# Tuning a nanobody against a Bacteroidota N-acetyltransferase

The target is an N-acetyltransferase from Bacteroidota, possibly a single domain of it.

Target sequence: MEIEITNNKQNGQFEYRTDEHLAYLAYRMRKKTMFFMHTKVPDELAGQGIASALASTALNYAKEKKYQIAVMCPFVSGYVEKHPEWHELYDDEYHEHFRKPRRP

Starting nanobody, numbered sequentially along the chain: QVQLVESGGGSVQAGGSLRLSCAASGVTLSIFLMGWFRQAPGKQREFVAAIMWETGNTYYADSVKGRFTITRDNAKNTMYLQMDSLKPEDTAVYYCNALLDGPGHELYDYWGQGTQVTVSS

Structure prediction before any mutation:
């Protein structure tokens, strides 16, 4: 199965789009650091590896662009824990403290 | 012009409390995130706490969790840091940081001038 992810720079998100549904990974840029904010995969698209495809595409994009990353998104945080090679991209100021948001 | 003004710093005995405030003025863009950083003499500036402005989600450095609480008042564009059970190693200049949502999903970075916190043993 081919999962095609696009970078929608206008909306600041990587996307997987069908006729009826949209899955996405939202981001913001701070200088040369890409902040990964949250991932949304509709229930209708669950279980197809789409969230992993969003994460891997976004991380490869950041690496290609020589960006650092700040991971605020719980899904991407779990993904990079399983794939520690991505830790080399972490931003110096924010990275460790955003891996797993602390809720009051 | 965007300005961040810190207040509430001072000197306190170990075990005491202080409350820092950071008021943002001149803000025409949406605030994405505000946070506190600190710098002790001879050390690199380090992250303390941050709050996502819209959601209220909070993040803390391990060294302060359980002792510090970050909150915000959206109507006043002001964030607060309640610092309890202070230790001498908390001594530092505390800086307010704000990231604002700019055009093209770019975050604009602003810093306050800092407020001194001194904790005596």

All structures and effects on binding here are computed rather than measured, and reflect how a structure prediction model judges the interface.

## CDR3 and the target's strand

The first step makes two mutations in the nanobody's CDR3, Leu99Phe and Leu107Ile. Both leucines rest against the target's Arg30 and Phe35, and Leu107 also touches its Arg28 and Met29, forming a backbone hydrogen bond with the latter. The pair is predicted to destabilize the complex, so the starting design remains the current lead. Phe99 loses the target's Arg30, and Ile107 holds Met29 only through the backbone. The nanobody shifts, giving up polar bonds to the target's Glu93 and Tyr94, which suggests that this surface is sensitive to side-chain shape.

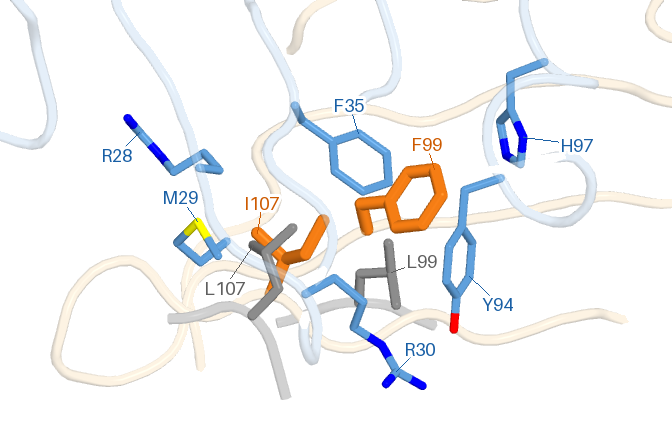
Leu99Phe and Leu107Ile near the target's Arg28, Met29, Arg30 and Phe35, with old side chains in gray, new ones in orange and target residues in blue. Throughout, dashed lines are the polar contacts of just the one model drawn; a bond that most other predictions lack is treated as absent in the text.

Next, Leu99Tyr is paired with His105Gln. The nanobody's His105 lies against the target's Asn11, Gly12 and Arg28 and hydrogen-bonds to the backbones of its Gln10 and Met29. This variant is expected to be a weaker binder. Gln105 preserves those contacts and adds a hydrogen bond to the target's Arg28, but Tyr99 only grazes its Phe35 and Tyr94. An aromatic ring may fit position 99 poorly, although neither ring has been tried alone.

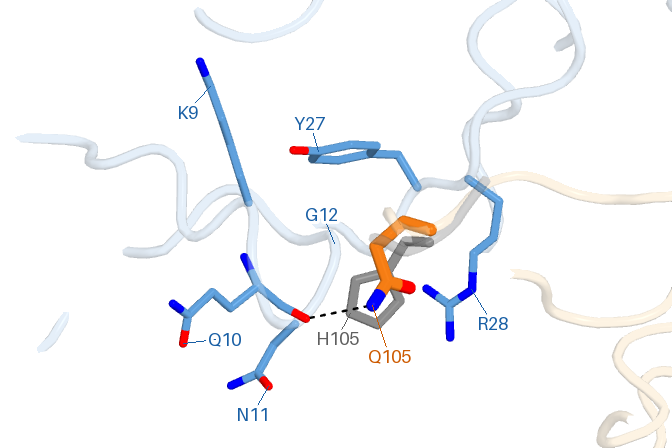
His105Gln beside the target's Gln10, Asn11, Gly12 and Arg28.

Leu107Trp changes only the leucine nestled among the target's Arg28, Met29, Arg30 and Phe35. By the model, the mutant is far less likely to bind. It cannot be placed reliably on the target, so there are no new contacts to read. The indole is plausibly too bulky for a site where the two backbones must come close enough to hydrogen-bond.

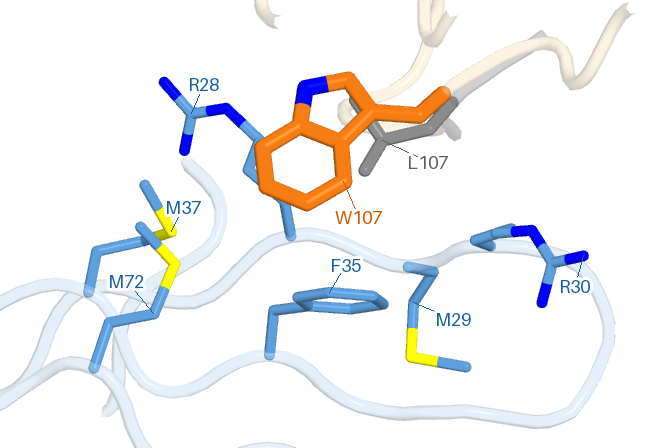
Leu107Trp near the target's Arg28, Met29, Arg30 and Phe35.

## The CDR2 and CDR3 sides of the interface

The following step combines Thr58Met in CDR2 with Glu106Lys in CDR3. Thr58 makes a backbone hydrogen bond with the target's Arg102, while Glu106 just brushes its Met29. The predicted effect is positive, and this design becomes the current lead. Met58 retains the bond and lays its side chain along the target's Arg102, and the nanobody's Asn57 and Tyr59 gain contacts with the target's Pro101 and His97, respectively. Lys106 stays peripheral. Methionine could suit the hydrocarbon stem of arginine, but the charge reversal may contribute too.

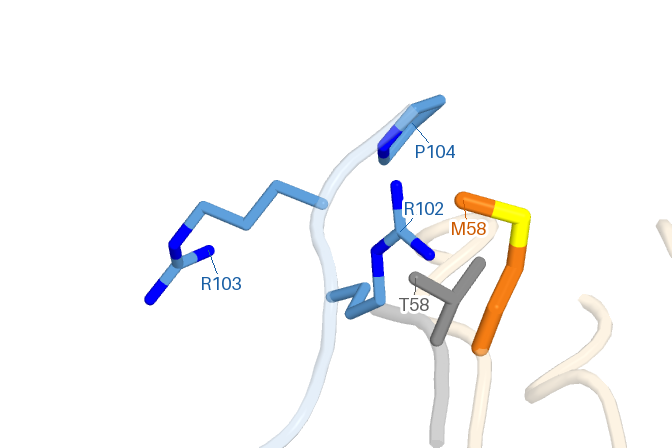
Thr58Met beside the target's Arg102, Arg103 and Pro104.

His105Gly and Lys106Gln then remove the histidine that meets the target's Gln10 to Gly12 and neutralize the lysine skimming its Met29. Together they are predicted to destabilize the complex relative to the current lead. Gly105 has only the backbone bond to the target's Met29, and Gln106 remains marginal. Glycine may make the loop too flexible, or the lost charge may matter.

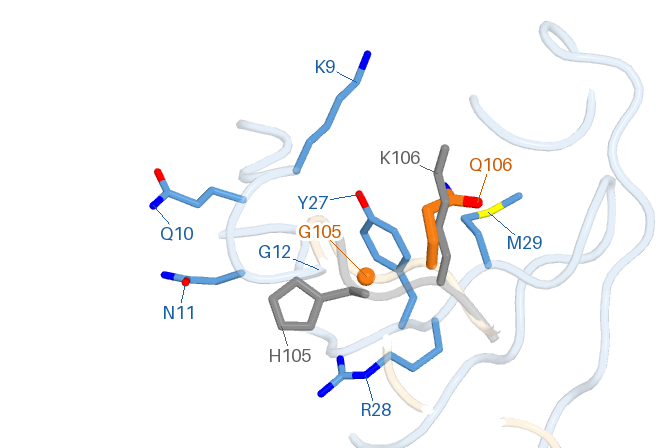
His105Gly and Lys106Gln near the target's Gln10, Asn11, Gly12, Arg28 and Met29.

Asn57Trp and His105Tyr put large rings in place of the asparagine at the target's Pro101 and the histidine at its Gln10 to Gly12. Predicted binding is about unchanged, and the current lead stays. Trp57 reaches the target's Arg103 as well as Pro101. Tyr105 covers much the same surface as histidine but lacks the hydrogen bond to the target's Gln10. Both sites seem to have room for bulk, with no net reward from this pair.

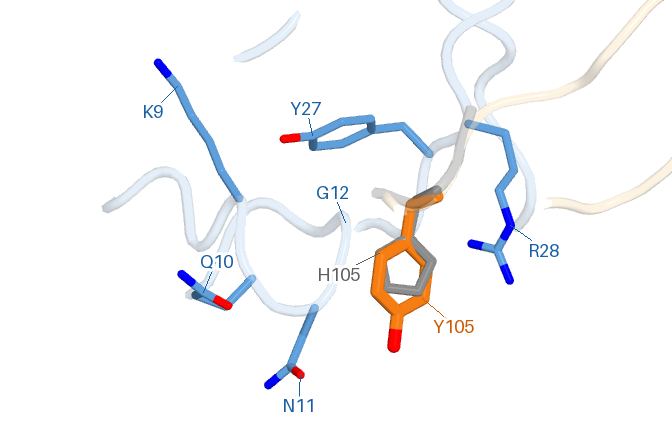
His105Tyr beside the target's Gln10, Asn11, Gly12 and Arg28.

## Around the target's Arg30 and helix

Leu107Gln comes with Asp109Asn. The nanobody's Leu107 covers the target's Arg28 to Arg30 and Phe35, and Asp109 forms a salt bridge with that same Arg30. The result is expected to be a much weaker binder, and the model finds no dependable arrangement for the complex. Placing a polar amide in a leucine's site while removing a neighboring charge pair could explain this, though their shares cannot be separated.

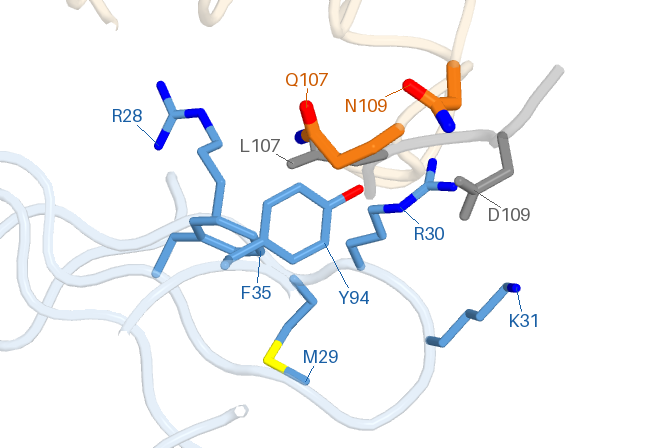
Leu107Gln and Asp109Asn near the target's Arg28, Met29, Arg30 and Phe35.

Another step joins Met58Gln, at the target's Arg102, to Asp109Trp, at the salt bridge with its Arg30. The predicted effect is strongly negative. Gln58 retains the backbone bond but loses methionine's side-chain contact. Trp109 touches the target's Arg30, Glu93 and Tyr94 without any salt bridge, and the nanobody's Phe32 and Asn57 lose contact with the target's Met72 and Pro101, respectively. Covering charged groups with a ring is probably a poor substitute for pairing with them.

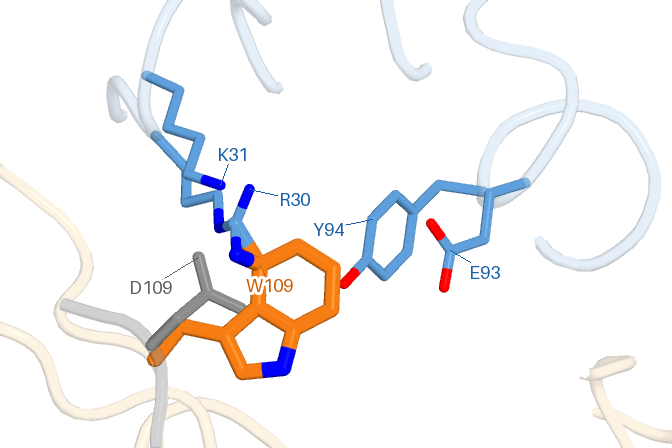
Asp109Trp among the target's Arg30, Lys31, Glu93 and Tyr94.

In CDR1, Leu33Asn replaces a leucine that leans on the target's helical Phe98. The model rates this mutant less likely to bind. Asn33 scarcely reaches the ring, and the nanobody also loses a hydrogen bond to the target's Tyr94 and some packing against its Pro101 and Arg102. Because the mutation stands alone, it is good evidence that a nonpolar side chain helps here.

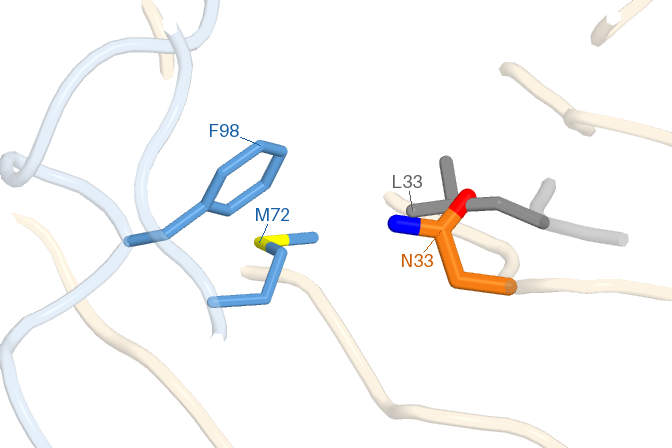
Leu33Asn near the target's Met72 and Phe98.

Asp109Glu lengthens the nanobody's acidic partner for the target's Arg30 by one carbon. It is predicted to destabilize the complex. Glu109 nevertheless maintains that salt bridge and adds another to the target's Lys31. The contacts do not explain the result, a reminder that an extra charge pair need not improve a design.

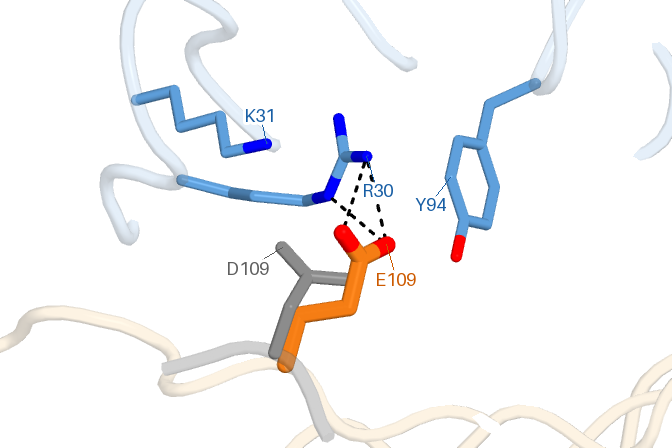
Asp109Glu near the target's Arg30, Lys31 and Tyr94.

## The edges of the interface

Asn57Thr and His105Ala revisit the nanobody residues that touch the target's Pro101 and its Gln10 to Gly12, respectively. This design is expected to be a stronger binder and takes over as the current lead. Thr57 still meets the target's Pro101, and the framework's Lys65 comes against its Arg102 despite their like charges. Ala105 has only the backbone bond to the target's Met29, so histidine's other contacts appear dispensable. Glycine left the same bond in the earlier variant; alanine may hold the loop more firmly, but the accompanying mutations also differ.

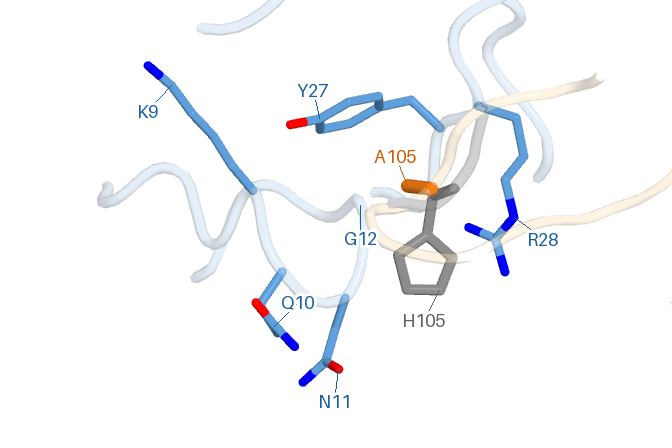
His105Ala beside the target's Gln10, Asn11, Gly12 and Arg28.

Gly56Tyr adds a ring at a CDR2 position that only skirts the target's Arg102 and Pro104. The predicted effect is neutral, and the glycine stays. Tyr56 settles against the target's Pro104, while the nanobody's Lys65 leaves Arg102. A contact with the last residue of the target chain, which is probably mobile, may be worth little.

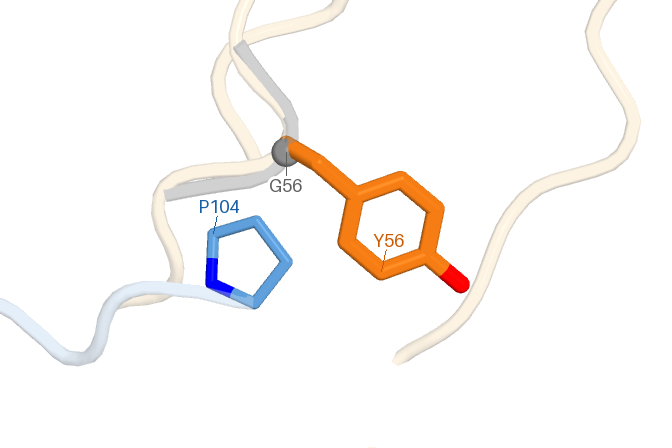
Gly56Tyr beside the target's Pro104.

Gly56Arg changes the same glycine, now together with Asp109Gly, which removes the acid paired with the target's Arg30. By the model, binding becomes less likely. Arg56 touches the target's Pro104, as tyrosine did, but Gly109 hardly meets its Arg30. The framework's Arg45 also loses its salt bridge to the target's Glu93. The missing charge pairs are a plausible cause, although a cost from Arg56 cannot be excluded.

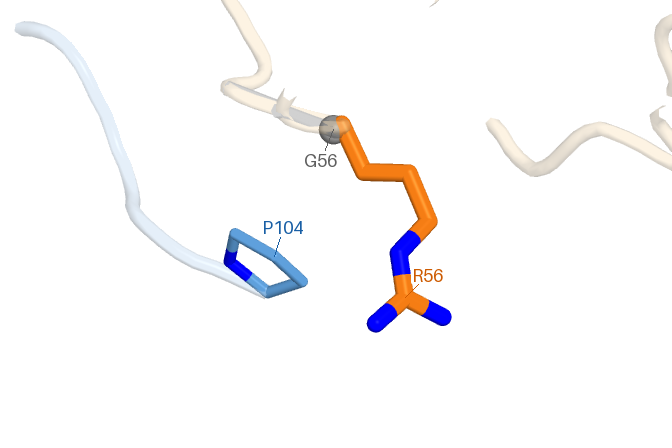
Gly56Arg beside the target's Pro104.

Leu29Ser alters a CDR1 residue that has no lasting contact with the target. The mutation is predicted to stabilize the complex, and it is carried into the current lead. Ser29 makes no steady contact either. The nanobody's Phe32 gains contact with the target's Arg28, while its Asn97 loses the hydrogen bond to the target's Tyr94. Any benefit is presumably indirect, perhaps through the way CDR1 sits.

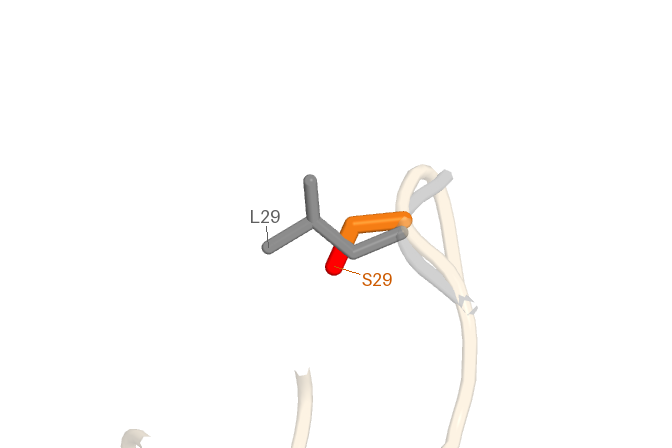
Leu29Ser, with no target residue close enough to be drawn.

## Between the target's Arg30 and Glu93

Pro103Tyr and Asp109Arg change a CDR3 proline with no steady target contact and reverse the charge facing the target's Arg30. The variant is expected to be a weaker binder than the current lead. Tyr103 finds no stable partner. Arg109 forms a salt bridge with the target's Glu93 and a hydrogen bond with its Tyr94, but sits near the like-charged Arg30. That repulsion, or the loss of proline's hold on the loop, could outweigh the new bonds.

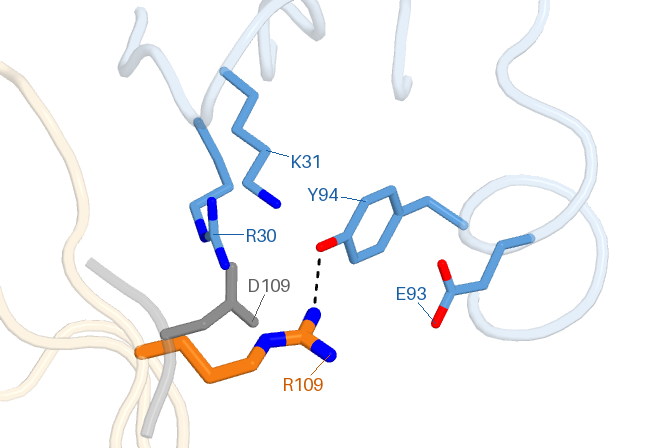
Asp109Arg, made with Pro103Tyr, among the target's Arg30, Lys31, Glu93 and Tyr94.

Asp109Arg is then tried with Met52Asn, again replacing the partner of the target's Arg30 and this time also a CDR2 methionine that touches its Met72. The predicted effect is positive, making this the current lead. Asn52 maintains the contact with the target's Met72. Arg109 again bonds to its Glu93 and Tyr94 and now also lies along Arg30, while the nanobody's Leu33 gains contact with Tyr94. Since both Arg109 designs form the same polar bonds, the difference probably stems from having Asn52, retaining Pro103, or both.

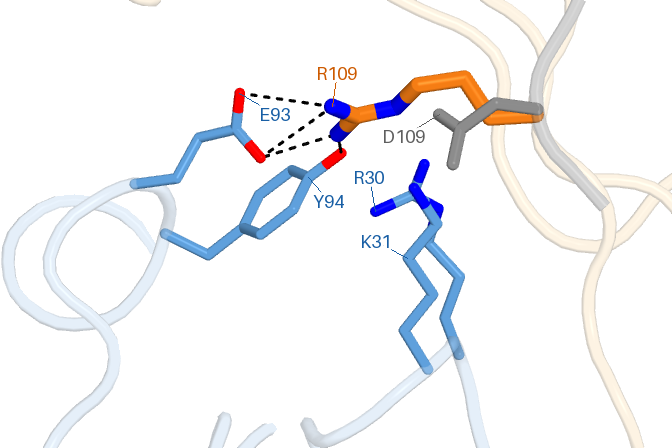
Asp109Arg, made with Met52Asn, among the target's Arg30, Lys31, Glu93 and Tyr94.

## The assembled interface

This last lead is the best design overall, carrying Leu29Ser, Met52Asn, Asn57Thr, Thr58Met, His105Ala, Glu106Lys and Asp109Arg. It is predicted to be a much stronger binder than the starting nanobody, with a confidently modelled interface.

Final sequence: QVQLVESGGGSVQAGGSLRLSCAASGVTSSIFLMGWFRQAPGKQREFVAAINWETGTMYYADSVKGRFTITRDNAKNTMYLQMDSLKPEDTAVYYCNALLDGPGAKLYRYWGQGTQVTVSS

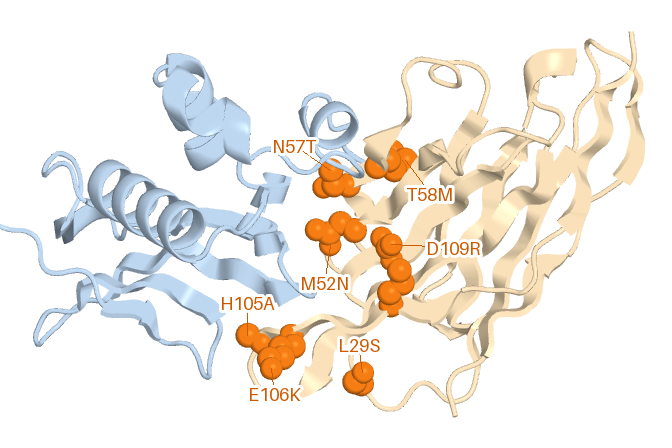
The whole final complex, with the target in pale blue, the nanobody in pale orange and side chains that differ from the start as orange spheres.

## What this target wants from a binder

Along the target's Arg28 to Arg30 and Phe35, the predictions favor leucines at nanobody positions 99 and 107. Backbone hydrogen bonds from positions 105 and 107 hold the target's Met29, and alanine suffices at 105. The nanobody's Asp101 pairs with the target's Arg28, though it was never varied.

Around the target's Met72, Tyr94, His97 and Phe98, the modelled interface uses a nonpolar residue at nanobody position 33 and the unchanged aromatics Phe32, Phe37, Phe47 and Tyr59. In CDR2, the favored combination places Asn52 at the target's Met72, Thr57 at its Pro101 and Met58 along its Arg102, though none was tested alone. Away from the contacts, serine is preferred to leucine at nanobody position 29.

At nanobody position 109, the favored designs offer a charge: aspartate for the target's Arg30 or, alongside Asn52 and Pro103, arginine for its Glu93 and Tyr94. Glutamate does worse than aspartate, and every design with an uncharged residue here fares worse, although each carries a second mutation.

The predictions argue most directly against tryptophan at nanobody position 107 and asparagine at 33. Paired mutations also counsel against aromatics at 99, isoleucine or glutamine at 107, glycine at 105 and tyrosine at 103. Extra bulk reaching toward the target's Arg103 and Pro104 brings no predicted gain.